# Editing a minibinder against tick neural cell adhesion molecule L1

The starting design is a 67-residue minibinder that sets a strand and a helix against its target, neural cell adhesion molecule L1 from Ixodes ricinus.

Target sequence: MGGPSTPTDLKGEILDNDDFLVRWRRPGRPAGPLGGYMVSWKCPGAEEMSAITTENQLALKDLPNKGTNCTFLVKGFNLGPWDHQFVGDSAEFTFQLPERSPLSFFEDHDEDSPPPRA

Starting design: DEEIEELKFRIDDNKGNFTFIFRPKMSKEEIIRIIRRLIRFLYKNKDDKKLARVIYFLIDYLIKKLQ

The predicted pose of the binder on its target:
């Protein structure tokens, strides 16, 4: 008995509240009763974060390091007999964060933020 | 038991939906505290078989991180 096949259709989008929504479809071959997913993500300059969820999506608060490519890995796990659980292979998705959050699109440069020059 | 933060668990309507986000720098002591709370949460939700199995998976995963 092995873990689930990779999740498919990994997609990301920025929500109206500036949360990042990553979503996917369940694996085509769960290889047992599907329990949920392990998600990890790494943005340059930040430590890797992880989550366990029973849903096919994850909404994350503002990710760090705007203007960088964040890499997401999603893999499923199934629930075997007893307390055996088998983790499957990861699907990978990379999303380039906007230089500024979508919430700031209307207020570009309007804030009393420091000048961008050195 | 919600001090692990309801937002991190996101247990909507108690139907087995569950999300837990790991902080990048959890100490071993913090992991142990989280495990103890998850065990209590597992016991409170033992009748929801799917949720219980997922909580058990998370506990096992965290125990392995102590190594």
């Amino acid at each position: 008995m092995g873990g689930p096949s990779t999740p498919t259709d990994l997609k990301g989008e920025i929500l109206d509240n500036d949360d990042f929504l990553v979503r996917w479809r369940r694996p085509g071959r769960p290889a047992g009763p599907l329990g949920g997913y392990m998600v990890s993500w790494k943005c340059p300059g930040a430590e890797e974060m992880s989550a366990i969820t029973t849903e096919n999506q994850l909404a994350l608060k503002d990710l760090p390091n705007k203007g960088t490519n964040c890499t997401f890995l999603v893999k499923g796990f199934n629930l075997g007999p007893w307390d055996h659980q088998f983790v499957g292979d990861s699907a990978e998705f990379t999303f380039q964060l906007p230089e500024r959050s979508p919430l700031s699109f209307f207020e570009d440069h309007d804030e009393d933020s420091p000048p961008p020059r050195a | 038991d919600e001090e692990i933060e309801e937002l991190k668990f996101r247990i909507d309507d108690n139907k087995g939906n569950f999300t837990f986000i790991f902080r990048p720098k959890m100490s071993k002591e913090e992991i142990i505290r989280i495990i103890r709370r998850l065990i209590r949460f597992l016991y409170k939700n033992k009748d929801d078989k799917k949720l219980a199995r997922v909580i058990y998976f998370l506990i096992d995963y965290l125990i392995k991180k102590l190594q």

The binder's third strand pairs with a target strand, the backbones of F18, F20 and F22 hydrogen bonding to those of target T54, I52 and S50. Alongside it, the second helix brings R53, V54, F57, L58 and Y61 onto a largely nonpolar surface that includes target M38, I52, F77 and L79.

All structures are computed, and each edit's effect is judged from a prediction rather than measured. Each design is made from the incumbent, the best design so far, and compared with it.

## Design 1

Q: What does K to Y at position 25 do?

A: Predicted affinity holds steady, and the incumbent stays. In a binder loop, K25 forms a salt bridge with target E47, whereas tyrosine only grazes target E47 and E48. That charge pair appears dispensable.

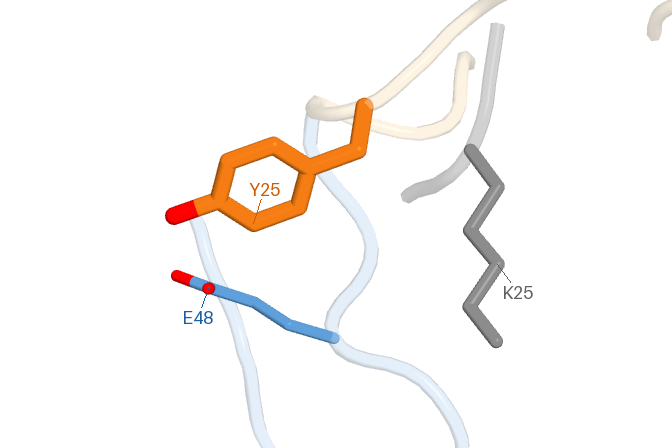
K to Y at position 25 near target E48, with the old binder laid onto the new pose, the old side chain gray, the new one orange and the target blue. Throughout, dashed lines are the polar contacts of just the one model drawn; the text goes by what most predictions agree on, which may be fewer bonds.

## Design 2

Q: How does F to L at position 20 fare?

A: It comes out about level in the prediction and is not kept. Both residues pair with target I52 through the backbone, a bond that needs no aromatic ring.

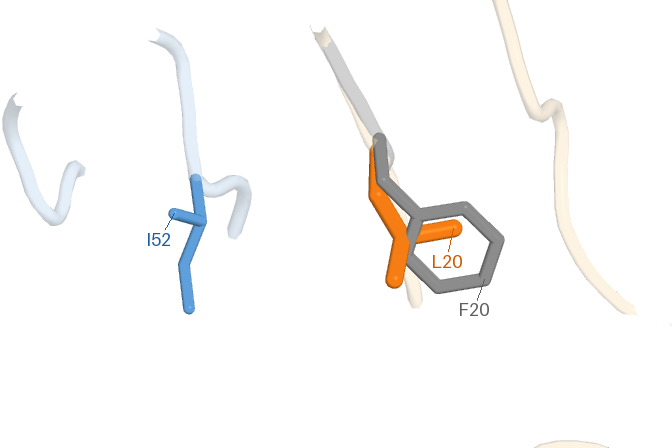
F to L at position 20, with target I52.

## Design 3

Q: What follows from G to L at position 16 with L to D at position 58?

A: Predicted affinity falls sharply, and both edits are dropped. In the incumbent, loop residue G16 brushes target T54 and helix residue L58 rests on target I52. The edited binder cannot be placed reliably, so its contacts are unknown. Burying a charge against isoleucine could be costly, as could losing a flexible glycine from the loop.

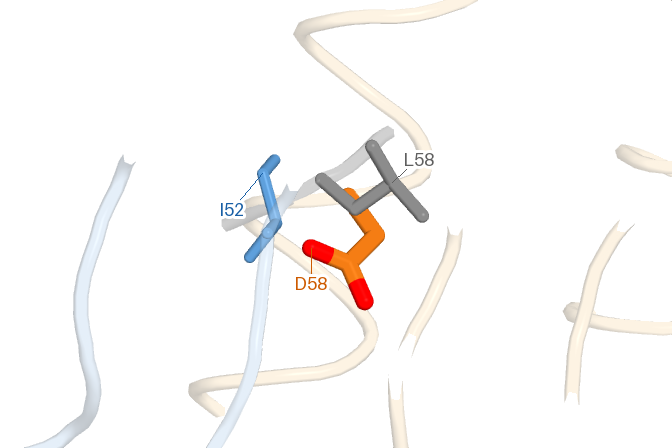
L to D at position 58, with target I52.

## Design 4

Q: Does F to H at position 22 change the prediction?

A: Hardly at all, so the incumbent remains. Histidine keeps the backbone pairing and packing with target S50 but loses target I52. On the binder's helix, Y61 gains contact with target I52, L58 loses it, and V54 leaves target F77. Strand pairing may matter more here than the particular ring.

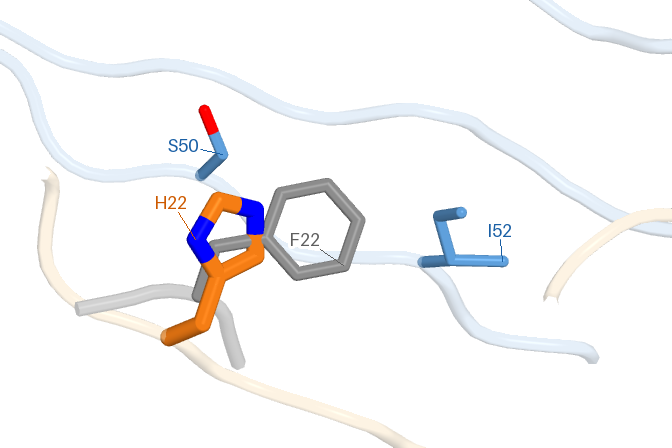
F to H at position 22, with target S50 and I52.

## Design 5

Q: What about F to H at position 20 with F to Q at position 57?

A: The calculation strongly disfavors the pair, which is discarded. Beforehand, binder F20 pairs with target I52, and F57 nestles among target M38, I52, F77, Q85 and V87. Afterward, no dependable binding pose emerges. Polar glutamine is probably a poor substitute for a ring in that greasy patch, though the histidine may also contribute.

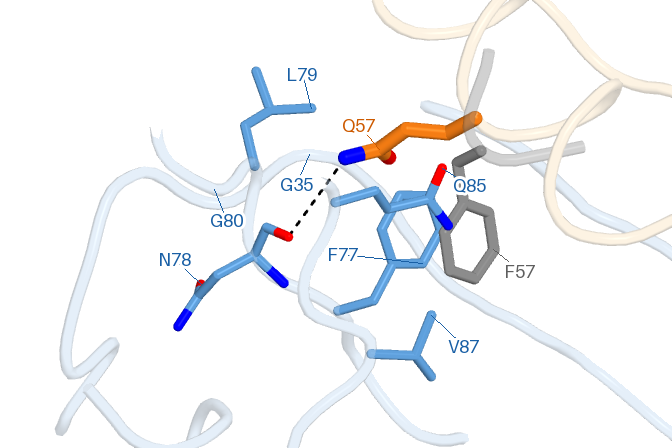
F to Q at position 57, with target residues including F77, Q85 and V87.

## Design 6

Q: How do N to H at position 17 and F to Y at position 22 fare together?

A: Predicted affinity is essentially unchanged, and neither is kept. Binder H17 adds a hydrogen bond to target E55, which N17 already touches. Binder Y22 stays paired with target S50 while trading target I52 for A51. An added hydrogen bond need not pay, perhaps because it replaces bonds to water.

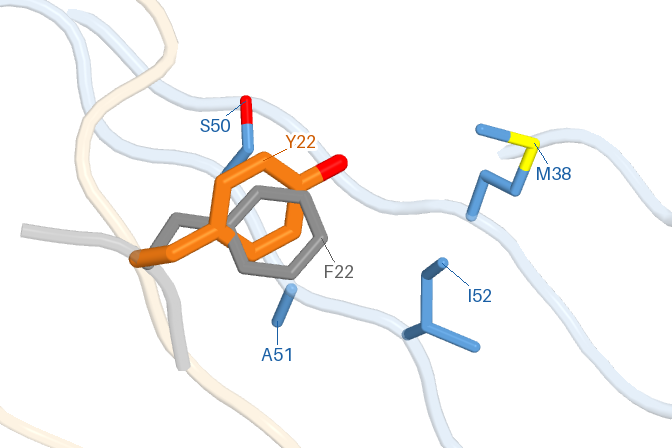
F to Y at position 22, with target M38, S50, A51 and I52.

## Design 7

Q: What is the effect of Y to H at position 56?

A: The calculation shows no real preference, and the incumbent stands. This helix tyrosine only skims target Q85, and histidine makes no lasting contact, so there seems little to lose.

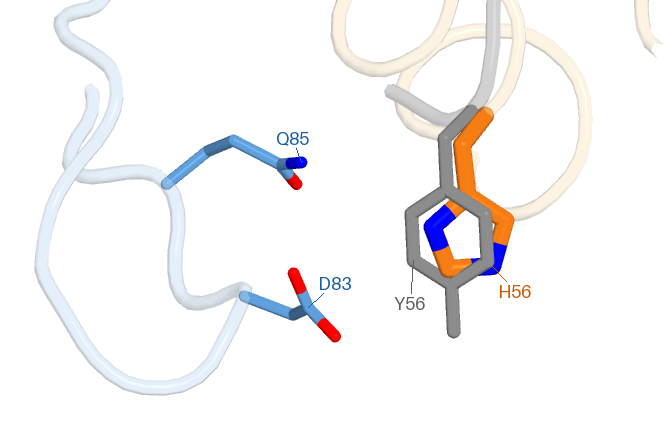
Y to H at position 56, with target D83 and Q85.

## Design 8

Q: What does F to Y at position 22 do alone?

A: It roughly ties in the prediction and is set aside. Tyrosine again holds target S50 and shifts from target I52 to A51. Comparison with design 6 suggests that the histidine at position 17 makes little difference either.

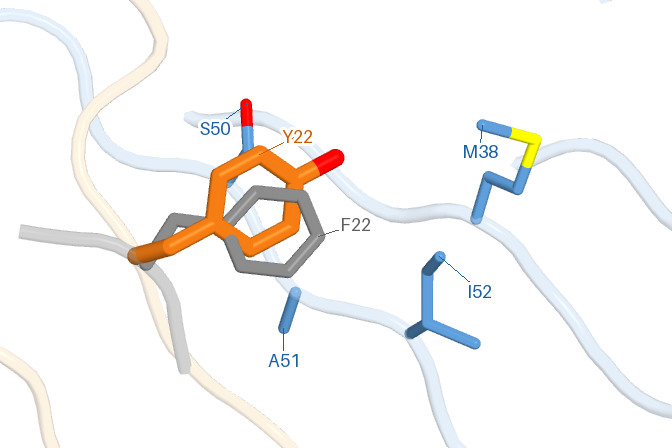
F to Y at position 22, shown among target M38, S50, A51 and I52.

## Design 9

Q: Where does I to L at position 21 leave the design?

A: Predicted affinity stays about the same, so isoleucine remains. This strand residue lies against target W41 and A51, and leucine keeps only W41. The alanine contact looks expendable.

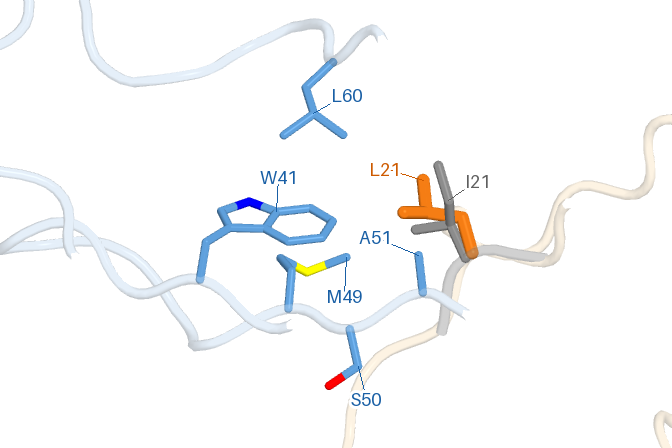
I to L at position 21, with target residues including W41 and A51.

## Design 10

Q: And I to V at position 21?

A: There is no clear predicted gain or loss, and the starting design is still the incumbent. Valine reaches both target W41 and A51, so a smaller branched, nonpolar side chain apparently suffices.

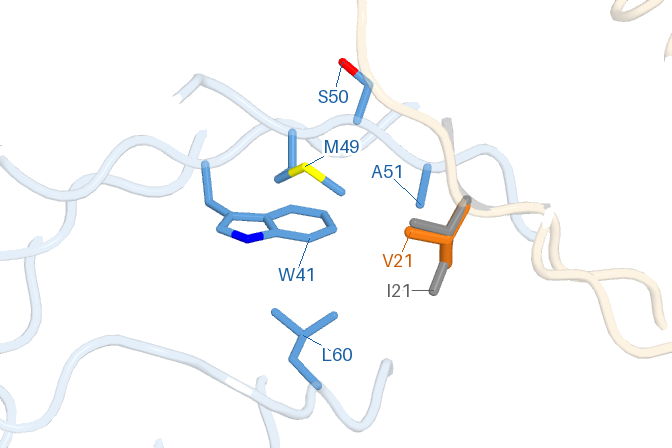
I to V at position 21, with target residues including W41 and A51.

## Design 11

Q: What comes of R to N at position 23 with Y to Q at position 56?

A: Predicted affinity rises, and this design becomes the incumbent. In the binder loop, R23 hardly reaches target M49, whereas N23 settles against it and hydrogen bonds to target E47. Position 56 gives up its faint touch on target Q85, and binder F22 loses target I52. The closer fit of the short amide is a plausible cause, but neither edit is tested alone.

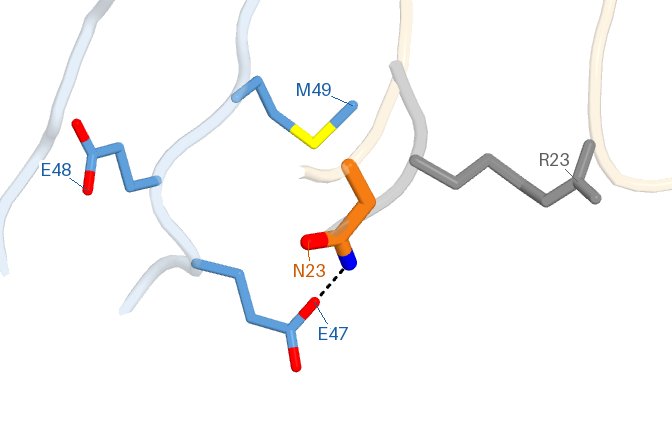
R to N at position 23, with target E47, E48 and M49.

## Design 12

Q: How does the calculation treat K to M at position 50 with R to Q at position 53?

A: The pair brings a predicted loss and is not kept. Binder R53 lies along target L79 and hydrogen bonds to the backbone of target G80 and H84, while glutamine retains only the packing. Binder M50 packs against target L79, replacing lysine's light touches on target L34, G35 and L79. Losing arginine's long reach to the backbone may explain the result, though the edits are not separated.

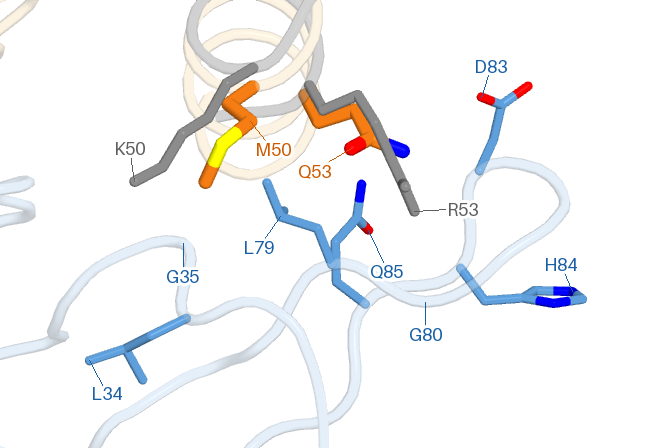
R to Q at position 53 and K to M at position 50, with target residues including L79, G80 and H84.

## Design 13

Q: What happens with L to A at position 58?

A: The predicted gain is large, making this the new incumbent. Binder L58 presses on target I52, which alanine scarcely touches. Elsewhere, binder F22 regains target I52, R10 hydrogen bonds to the backbone of target A59, and N17 moves its hydrogen bond from target E55 to T54. This single edit earns the credit despite making less contact itself. A smaller helix side chain may let the neighboring strand seat better.

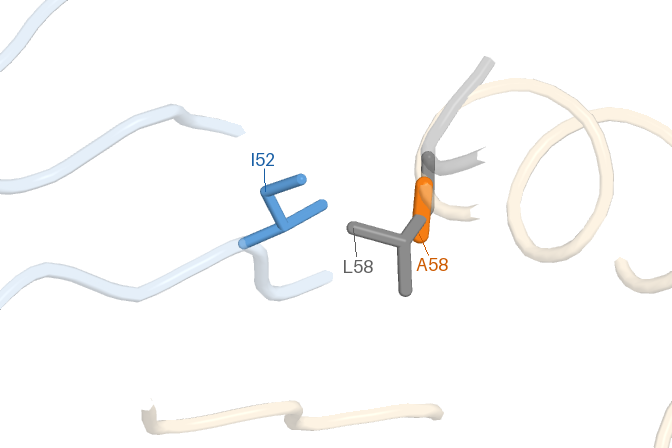
L to A at position 58, with target I52.

## Design 14

Q: What do I to Q at position 21 and V to F at position 54 do together?

A: They come out far behind in the prediction and are dropped. Binder I21 contacts target W41 and L58 in the incumbent, but glutamine meets only target A51. Binder V54 fits against target G35, T54 and F77, whereas phenylalanine lies on target I52, T53 and T54.

Binder F18 gains packing on target T54, but K50 leaves target L79, and N17 and R53 lose hydrogen bonds to target T54 and H84, respectively. The bulky ring may displace the helix, and the polar glutamine may forfeit useful nonpolar contact. Either or both could be responsible.

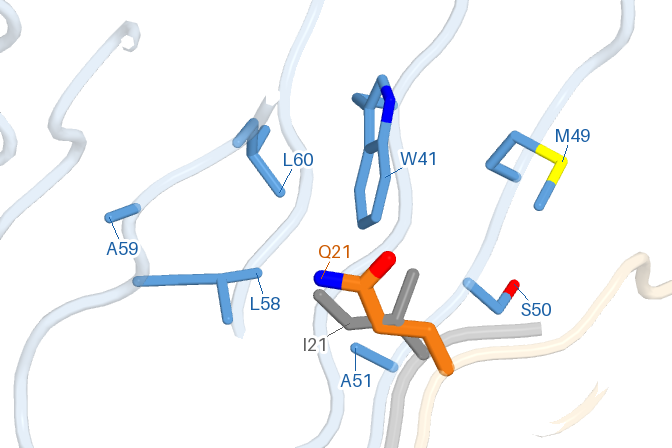
I to Q at position 21, with target residues including W41, A51 and L58.

## Design 15

Q: What is the result of F to H at position 22 with R to Y at position 53?

A: Predicted affinity falls steeply, and the incumbent holds. Binder H22 keeps target S50 and adds a hydrogen bond to its backbone, but loses target A51 and I52, while binder I21 picks up A51. Binder Y53 only brushes target L79 and G80, without arginine's bonds to the backbone. Since H22 is tolerated in design 4, losing arginine is the likelier cause, although that comparison involves an earlier incumbent.

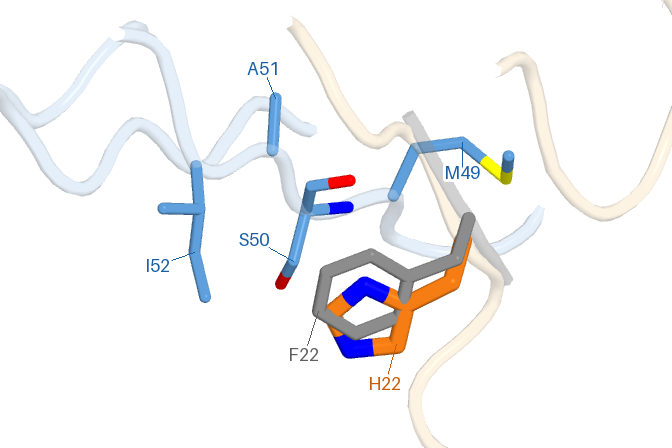
F to H at position 22, with target M49, S50, A51 and I52.

## Design 16

Q: How do D to I at position 13 and Y to E at position 61 fare?

A: The calculation favors them, and both are carried forward. Position 13, on the binder's second strand, has no persistent target contact before or after. Binder E61 lies against target M38 and I52, just as tyrosine does, and R10 loses its bond to target A59. These contacts do not explain the gain, and neither edit can be credited alone.

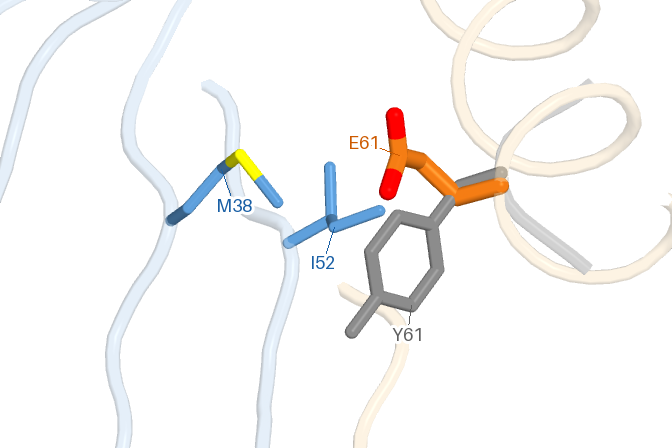
Y to E at position 61, with target M38 and I52.

## The final design and what the target wants

Design 16 is the best overall, far ahead of the start in predicted affinity and with a confidently modelled interface. It carries D to I at position 13, R to N at position 23, Y to Q at position 56, L to A at position 58 and Y to E at position 61.

Final design: DEEIEELKFRIDINKGNFTFIFNPKMSKEEIIRIIRRLIRFLYKNKDDKKLARVIQFAIDELIKKLQ

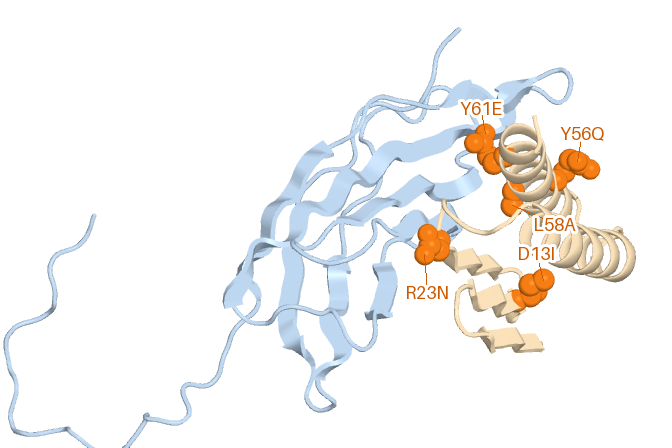
The final complex, with the target pale blue, the binder pale orange and side chains that differ from the start as orange spheres.

The predictions favor a binder whose positions 18, 20 and 22 pair with the target strand running from S50 to T54. Side chains here have some latitude: in the starting design, leucine serves at 20, and histidine or tyrosine at 22. Position 21 accepts isoleucine, leucine or valine against target W41. In the following loop, the favored design places asparagine at 23 by target E47 and M49, while the salt bridge from 25 appears optional.

On the helix, the predictions favor arginine at 53 to reach the target backbone, compact valine at 54, and phenylalanine at 57 in the nonpolar patch around target M38, I52 and F77. The clearest preference is for alanine over leucine at 58, beside target I52.

The predictions suggest avoiding aspartate at 58, glutamine at 21 or 57, a bulky ring at 54 and the loss of arginine at 53, though each of these warnings rests on paired edits.